Q: What is the target, and where does the antibody sit on it?

A: It is an 8-oxo-dGTP diphosphatase from the Terrabacteria group. The antibody Fv covers a site made of loops, strands and helices, with both hydrophobic and charged side chains.

Q: Here is the target sequence: MKAINVVGAVIQNEQGEILCALRSSTMSMPNLWEFPGGKIKEGEAPEEALVREIQEELGCRLQVGELVANIVHEYPTIKVRLLTYHAKIIEGEPKALEHAELRWVSKDHLTSIEWAPADLPTVARVVE

And here is the starting Fv: VH: QVQLVQSGAEVKKPGSSVKVSCKASGYSFTDSSINWVRQAPGQGLEYLGIILPKKDDINYNEKFKGRVTITADKSTSTAYMELSSLRSEDTAVYYCARRPTLIGGSPDNTEVWGQGTMVTVSS VL: DVVMTQSPLSLPVTLGQPASISCRSSQSLVDPFNAGLVYWFQQRPGQSPRRLIYQVSIRASGVPDRFSGSGSGTDFTLKISRVEAEDVGVYYCMQGVDANPTFGQGTKLEIK

Here is the predicted structure of the unmutated complex.
Amino acid sequence: MKAINVVGAVIQNEQGEILCALRSSTMSMPNLWEFPGGKIKEGEAPEEALVREIQEELGCRLQVGELVANIVHEYPTIKVRLLTYHAKIIEGEPKALEHAELRWVSKDHLTSIEWAPADLPTVARVVE
Amino acid sequence: QVQLVQSGAEVKKPGSSVKVSCKASGYSFTDSSINWVRQAPGQGLEYLGIILPKKDDINYNEKFKGRVTITADKSTSTAYMELSSLRSEDTAVYYCARRPTLIGGSPDNTEVWGQGTMVTVSS
Amino acid sequence: DVVMTQSPLSLPVTLGQPASISCRSSQSLVDPFNAGLVYWFQQRPGQSPRRLIYQVSIRASGVPDRFSGSGSGTDFTLKISRVEAEDVGVYYCMQGVDANPTFGQGTKLEIK
């Protein structure tokens, strides 16, 4: 069974808003909102992967906090794990280097946008 | 009131081009995508492409790549779809549709469609 | 391209009775992180389409609760618990999993 491990960042600013990223029109599941992140490379710790992915996608340096959710999906030939973490930007301003758009969204409005389905469990925990 | 108003019906000859406009009102134009869909007479729906106007993030249906051009003019809140090298099978009603991508703080998840533009291609 | 196949293509229904429309995809619509992205649209006679259901089962704003969606993998269903006169029209499923969305061929619902 093949395994794919993915990380995502629940980035919060000083106003308590969450950074949401809009998938581009050329991606799969286009034009859905997601937490920025990506695949964990072989030999890489999840927190290391998240810092690397955020630098690549947003151009900023991330401080990774506590785990928010650990979501496992099993399919006949593949197992997929999504690990999401609380995080803060400690250097730089986020830029949409790969996404169609970035937006700071208050927790009250997180359920008012159309999320990629994989991120819904994390959203639920963030708004609790 | 969120509204998409399209340009009027057109009759074109094979080999020519058509440019359909889609003027948006009642929302911030750069905060939603505009999708283009067509419907041949008595037929189902067919996707043409999408634009997110903020950064001109565009994707086309591969079937139409090379013949379709989608653009947006932010100053007039208007999207355009141009189809070139027209054929008789391009006769259809062409729709634009707003797919809500919602801005934080604005809970509007309503998809809105234009009224449609009939394009007839005949010799 | 992912082919979406609807059945039936014509659906005569007695007013007040339930209706069910099936949509089957040519390949699984489950990606590693979700259960599928299938949307349902209604097109009333002489009108533009409108979205009824997004992400398989979530009703769009203003859609009555007699409409429901379900399914996974390759098989998806739109149900109307009690058909009303205003429900006459053509219903389309659409997949939104890849960057090139595709529609089913449509199901014409009529009151018999």

How should I read the comparisons?

A: All structures and binding effects here are predicted by computation, not measured in a laboratory. Each mutant is compared with the parent, the best design so far. Antibody residues are marked VH or VL and numbered sequentially along each chain.

Q: What do VH I58K and L102F do?

A: They are predicted to improve binding, and both enter the parent. VH Leu102, in CDR-H3, only grazes the target, whereas phenylalanine rests against target Arg103, Val105 and Ile113. VH position 58 stays peripheral. The larger ring plausibly fills space better, though neither substitution is tested alone.

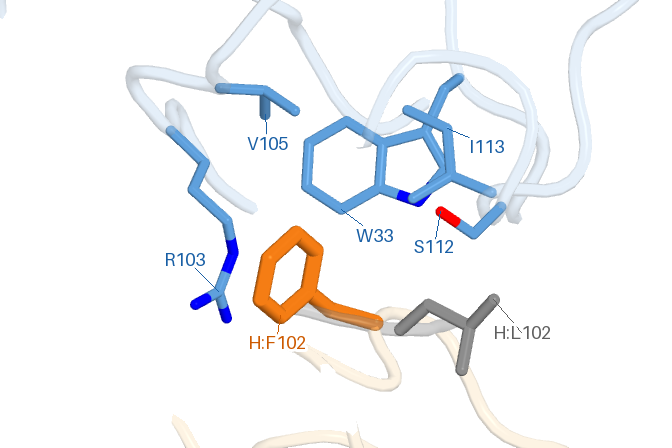
VH L102F near target Arg103, Val105 and Ile113, with the old side chain gray, the new one orange and target residues blue. The close-ups each come from a single predicted structure, whose polar contacts are dashed; the text counts only contacts that most of the models share.

Q: What about VH R99H with I103P?

A: Computed binding is about level, so the parent stays. In CDR-H3, position 99 trades a hydrogen bond to the target Asn31 backbone for one to Glu114. The proline keeps contact with target Ser112 and adds Ile113. Elsewhere, VH Asn59 gains a hydrogen bond and VL Asp31 loses one, so the changes may cancel.

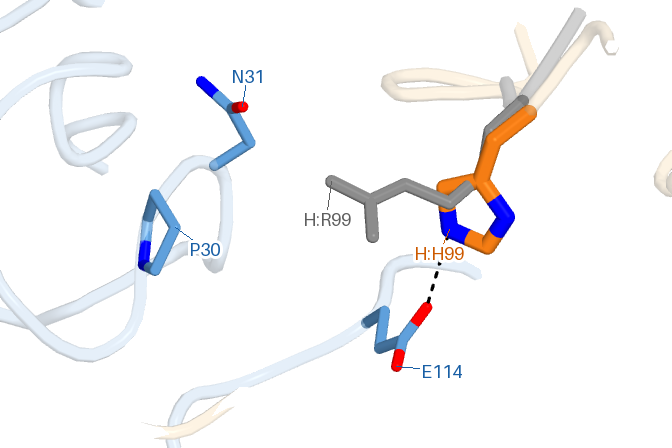
VH R99H with target Pro30, Asn31 and Glu114.

Q: And VH D57Q?

A: This mutant is predicted to bind far worse. VH Asp57, in CDR-H2, nestles against target Ser24, Ser25 and Ala100, hydrogen bonding to both the backbone and side chain of Ser25. Glutamine retains only the Ala100 contact. The short carboxylate apparently fits this loop in a way the longer amide cannot.

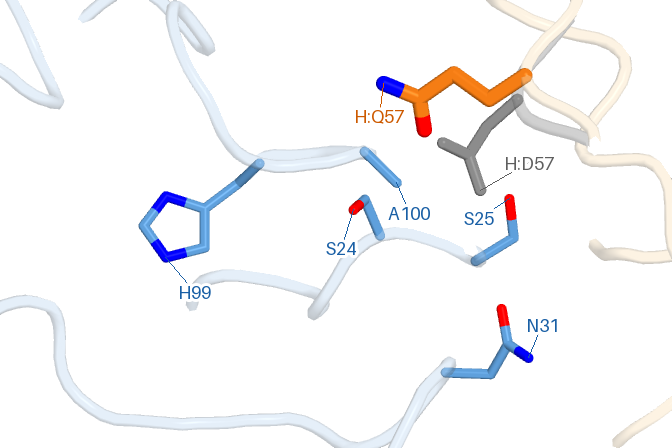
VH D57Q with target Ser24, Ser25 and Ala100.

Q: How does VH F102L fare with VL P32K?

A: It underperforms in silico. Leucine holds on to target Ile113 but gives up Arg103 and Val105. In CDR-L1, VL Pro32 lies against target Tyr75 and Val80, while lysine merely brushes Lys39 and Val80. VL Asp31 also loses its backbone hydrogen bond to target Tyr75. Looser packing in either loop could be responsible.

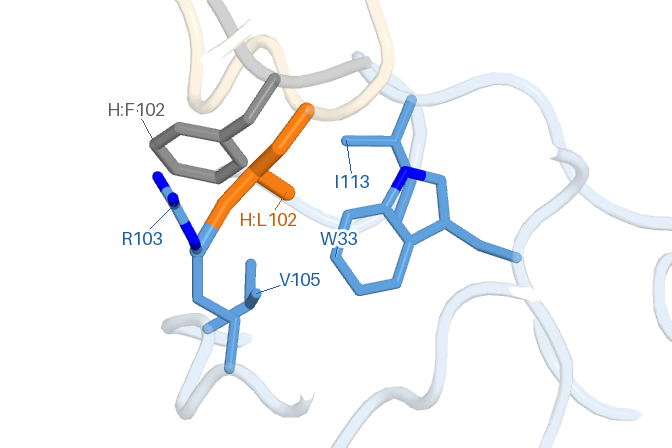
VH F102L with target Arg103, Val105 and Ile113.

Q: And VH F102L with VL P32S?

A: Computed binding goes down. The same phenylalanine contacts vanish, and serine hardly reaches target Tyr75 and Val80. A new contact between VH Ile103 and target Ile113 seems too little to compensate.

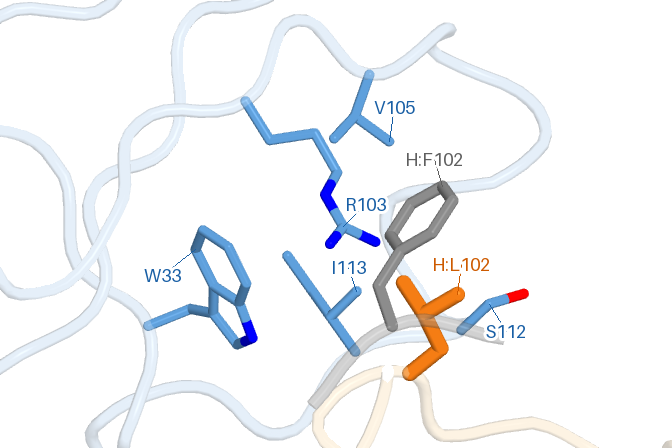
VH F102L with target Arg103, Val105, Ser112 and Ile113.

Q: What happens with VL P32E and F33Y?

A: The pair is predicted to be harmless but no help, and is not kept. Glutamate replaces the proline's packing with a salt bridge to target Lys39. The ring at VL position 33 leaves target Ile71, Leu82 and Ala118 for Val6 and Lys39. CDR-L1 loses hydrogen bonds to target Tyr75 but gains others to Ser28 and Ala118, suggesting a different, comparable fit.

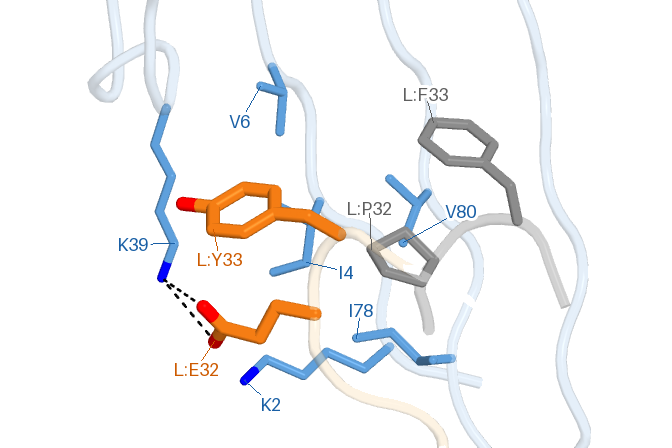
VL P32E and F33Y near target Val6, Lys39 and Val80, with the old binder laid onto the new pose.

Q: What does VH I50M do?

A: It is predicted to impair binding. VH Ile50, in CDR-H2, skims target Ser25 and Asn31, and methionine makes firmer contact with Ser25. That gain does not explain the result.

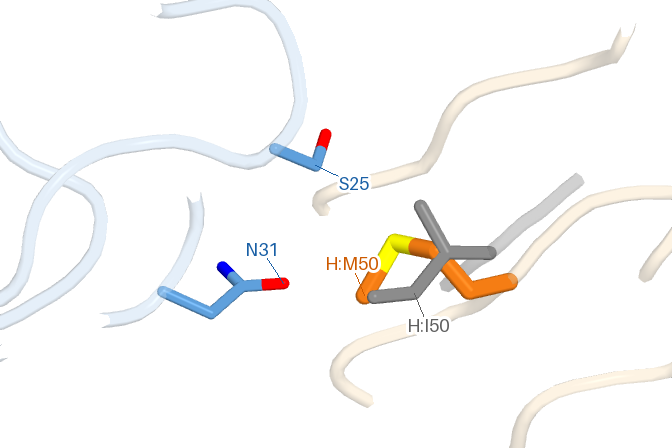
VH I50M with target Ser25 and Asn31.

Q: And VH T101L?

A: This mutant outperforms the parent in silico and replaces it. Either CDR-H3 residue sits against target Leu22 and hydrogen bonds through its backbone to Trp33, while VH Lys55 and VL Asp31 lose hydrogen bonds in the mutant. The contacts offer no clear reason, though leucine may suit those hydrophobic neighbors better than polar threonine.

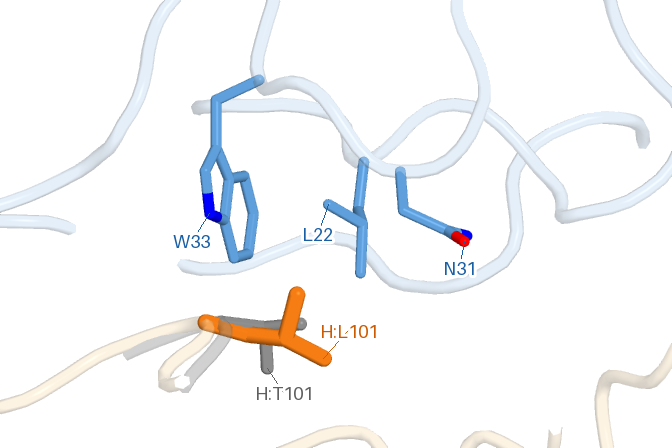
VH T101L with target Leu22, Asn31 and Trp33.

Q: How about VH G105H with VL V97M?

A: Together they are predicted to be harmful. The CDR-H3 histidine gains packing and a hydrogen bond with target His109, which glycine scarcely reaches. The CDR-L3 methionine keeps the backbone hydrogen bond to target Met29 and adds packing there. These extra contacts leave the decline unexplained.

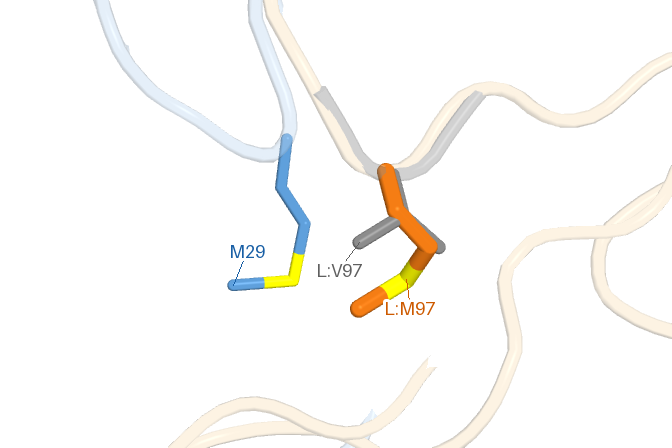
VL V97M with target Met29.

Q: What of VH G105E with VL L37V?

A: Predicted binding is essentially unchanged, and the parent stands. Glutamate settles against target His109, while the shorter valine in CDR-L1 keeps target Met29 and Pro117 but loses Leu32. VL Asn34 also loses a backbone hydrogen bond to target Tyr75. Gains and losses may balance.

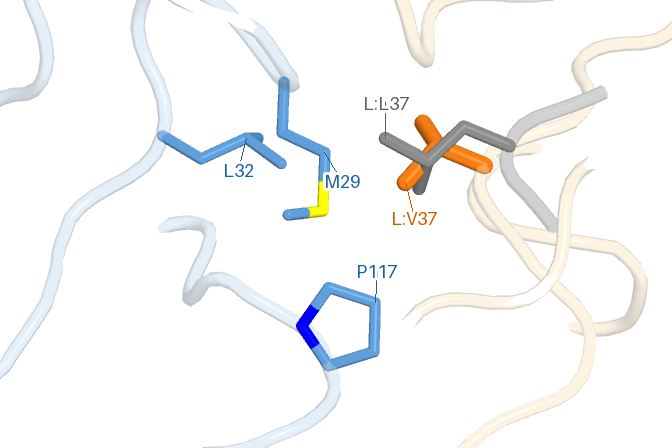
VL L37V with target Met29, Leu32 and Pro117.

Q: What is the effect of VH L52I?

A: The mutant is predicted to bind worse. Both isomers touch target Asn31 from CDR-H2, so the contacts do not separate them. Isoleucine branches nearer the backbone and may fit less comfortably.

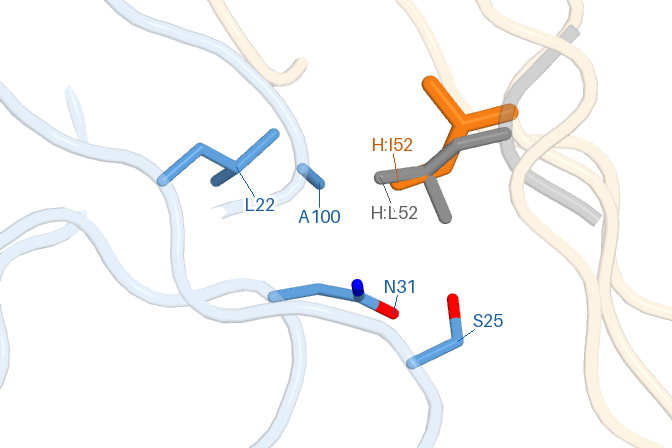
VH L52I with target Leu22, Ser25 and Asn31.

Q: And VL L37V with Y54L?

A: Computed binding goes up, and both substitutions join the parent. This time valine preserves the contacts with target Met29, Leu32 and Pro117. In the framework, VL Tyr54 leans on target Glu114, which leucine only just reaches, and VL Phe33 loses target Val80. The contacts do not account for the gain, and neither substitution can be credited alone.

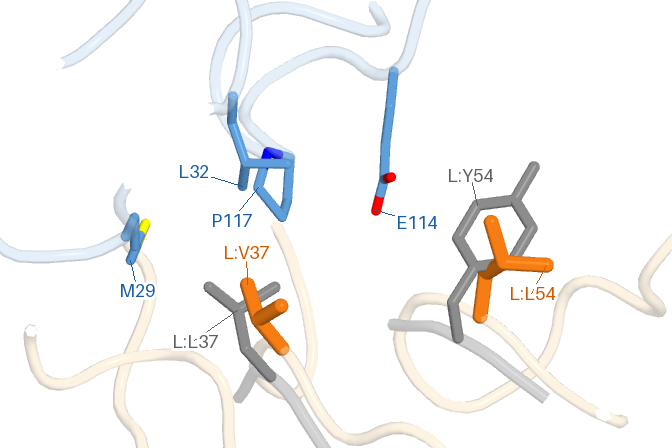
VL L37V and Y54L with target Met29, Leu32, Glu114 and Pro117.

Q: What do VH K54Y and I103S do?

A: They are predicted to impair binding. Tyrosine, in CDR-H2, still touches target Glu101 but lacks the lysine's salt bridge to it. Serine largely gives up the isoleucine's contact with target Ser112. These losses may outweigh the relief of removing a positive charge near target Arg103.

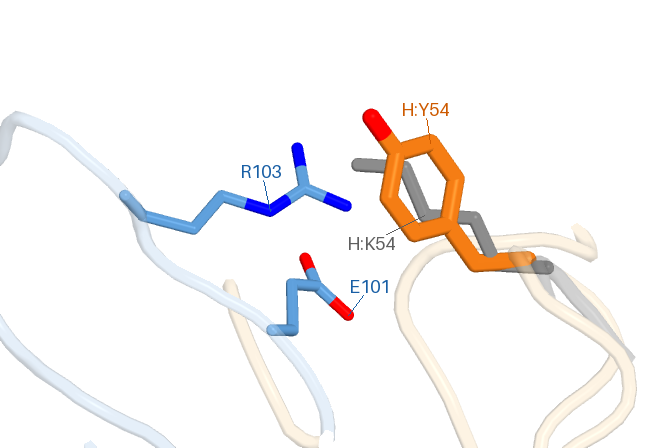
VH K54Y with target Glu101 and Arg103.

Q: How does VH R99H fare with VL A99S?

A: Computed binding goes down sharply. In this parent, VH Arg99 forms a salt bridge with target Glu114, whereas histidine finds no lasting contact. VH Leu52 also loses target Asn31, while the CDR-L3 serine touches target Thr26 as alanine does. The lost bridge is a plausible cause, but R99H is tolerated alongside I103P in the earlier parent, where histidine reaches Glu114, so context seems to matter.

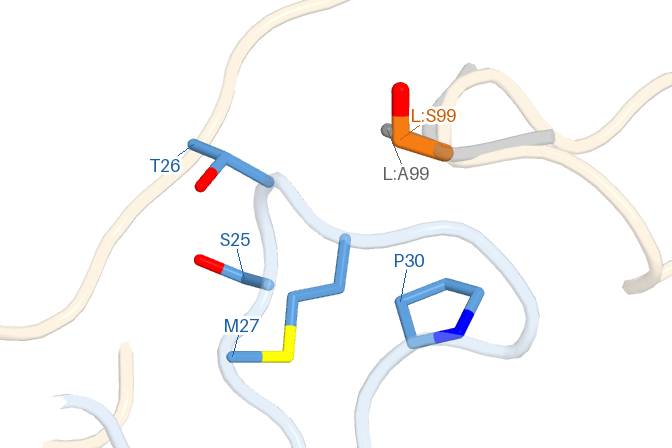
VL A99S with target Ser25, Thr26 and Met27.

Q: What about VL F33Y with V97F?

A: This pair underperforms in silico. VL Phe33 rests on target Leu82 and Ala118, while tyrosine only grazes Tyr75 and Ala118. VL position 97 keeps its backbone hydrogen bond and packing with target Met29. The hydroxyl may suit the hydrophobic patch poorly, since the ring also leaves it in the P32E mutant, where it finds other partners. V97F could contribute too.

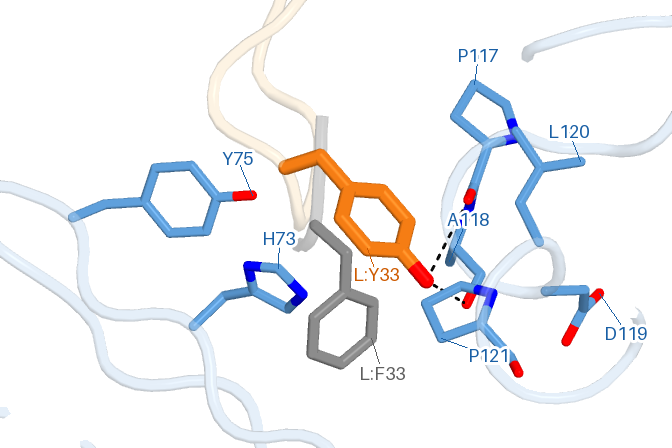
VL F33Y with target Tyr75, Pro117 and Ala118.

Q: Which design is best overall?

A: The one carrying VH I58K, T101L and L102F with VL L37V and Y54L. It is predicted to bind far better than the start, with a confidently modelled interface.

Its sequence is: VH: QVQLVQSGAEVKKPGSSVKVSCKASGYSFTDSSINWVRQAPGQGLEYLGIILPKKDDKNYNEKFKGRVTITADKSTSTAYMELSSLRSEDTAVYYCARRPLFIGGSPDNTEVWGQGTMVTVSS VL: DVVMTQSPLSLPVTLGQPASISCRSSQSLVDPFNAGVVYWFQQRPGQSPRRLILQVSIRASGVPDRFSGSGSGTDFTLKISRVEAEDVGVYYCMQGVDANPTFGQGTKLEIK

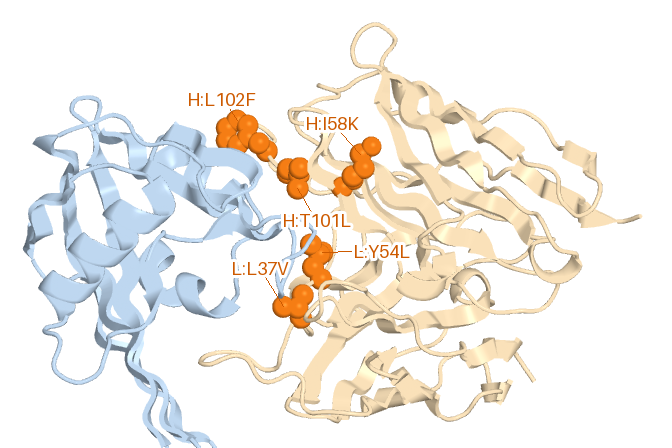
The final complex, with the target pale blue, the binder pale orange and side chains that differ from the start as orange spheres.

Q: What does this target want from a binder?

A: The predictions favor hydrophobic packing combined with well-placed polar anchors. For packing, that means leucine at VH 101 beside target Leu22 and, judging from paired substitutions, phenylalanine at VH 102 against Arg103, Val105 and Ile113. In the best model, VL Pro32 and Phe33 cover target Val80, Leu82 and Ala118, and a compact valine at VL 37 suffices for Met29, Leu32 and Pro117.

The clearest polar preference is a short aspartate at VH 57, hydrogen bonded to target Ser25. Positive charges also appear favored, with VH Lys54 facing target Glu101 and VH Arg99 facing Glu114. VL Tyr39 and Gln55 add hydrogen bonds to that same Glu114, and the VL Val97 backbone pairs with target Met29.

The predictions argue against glutamine at VH 57, methionine at VH 50 and isoleucine at VH 52, and more tentatively against giving up the salt bridges or CDR-L1 packing without replacement. Extra contacts alone do not reliably raise computed binding.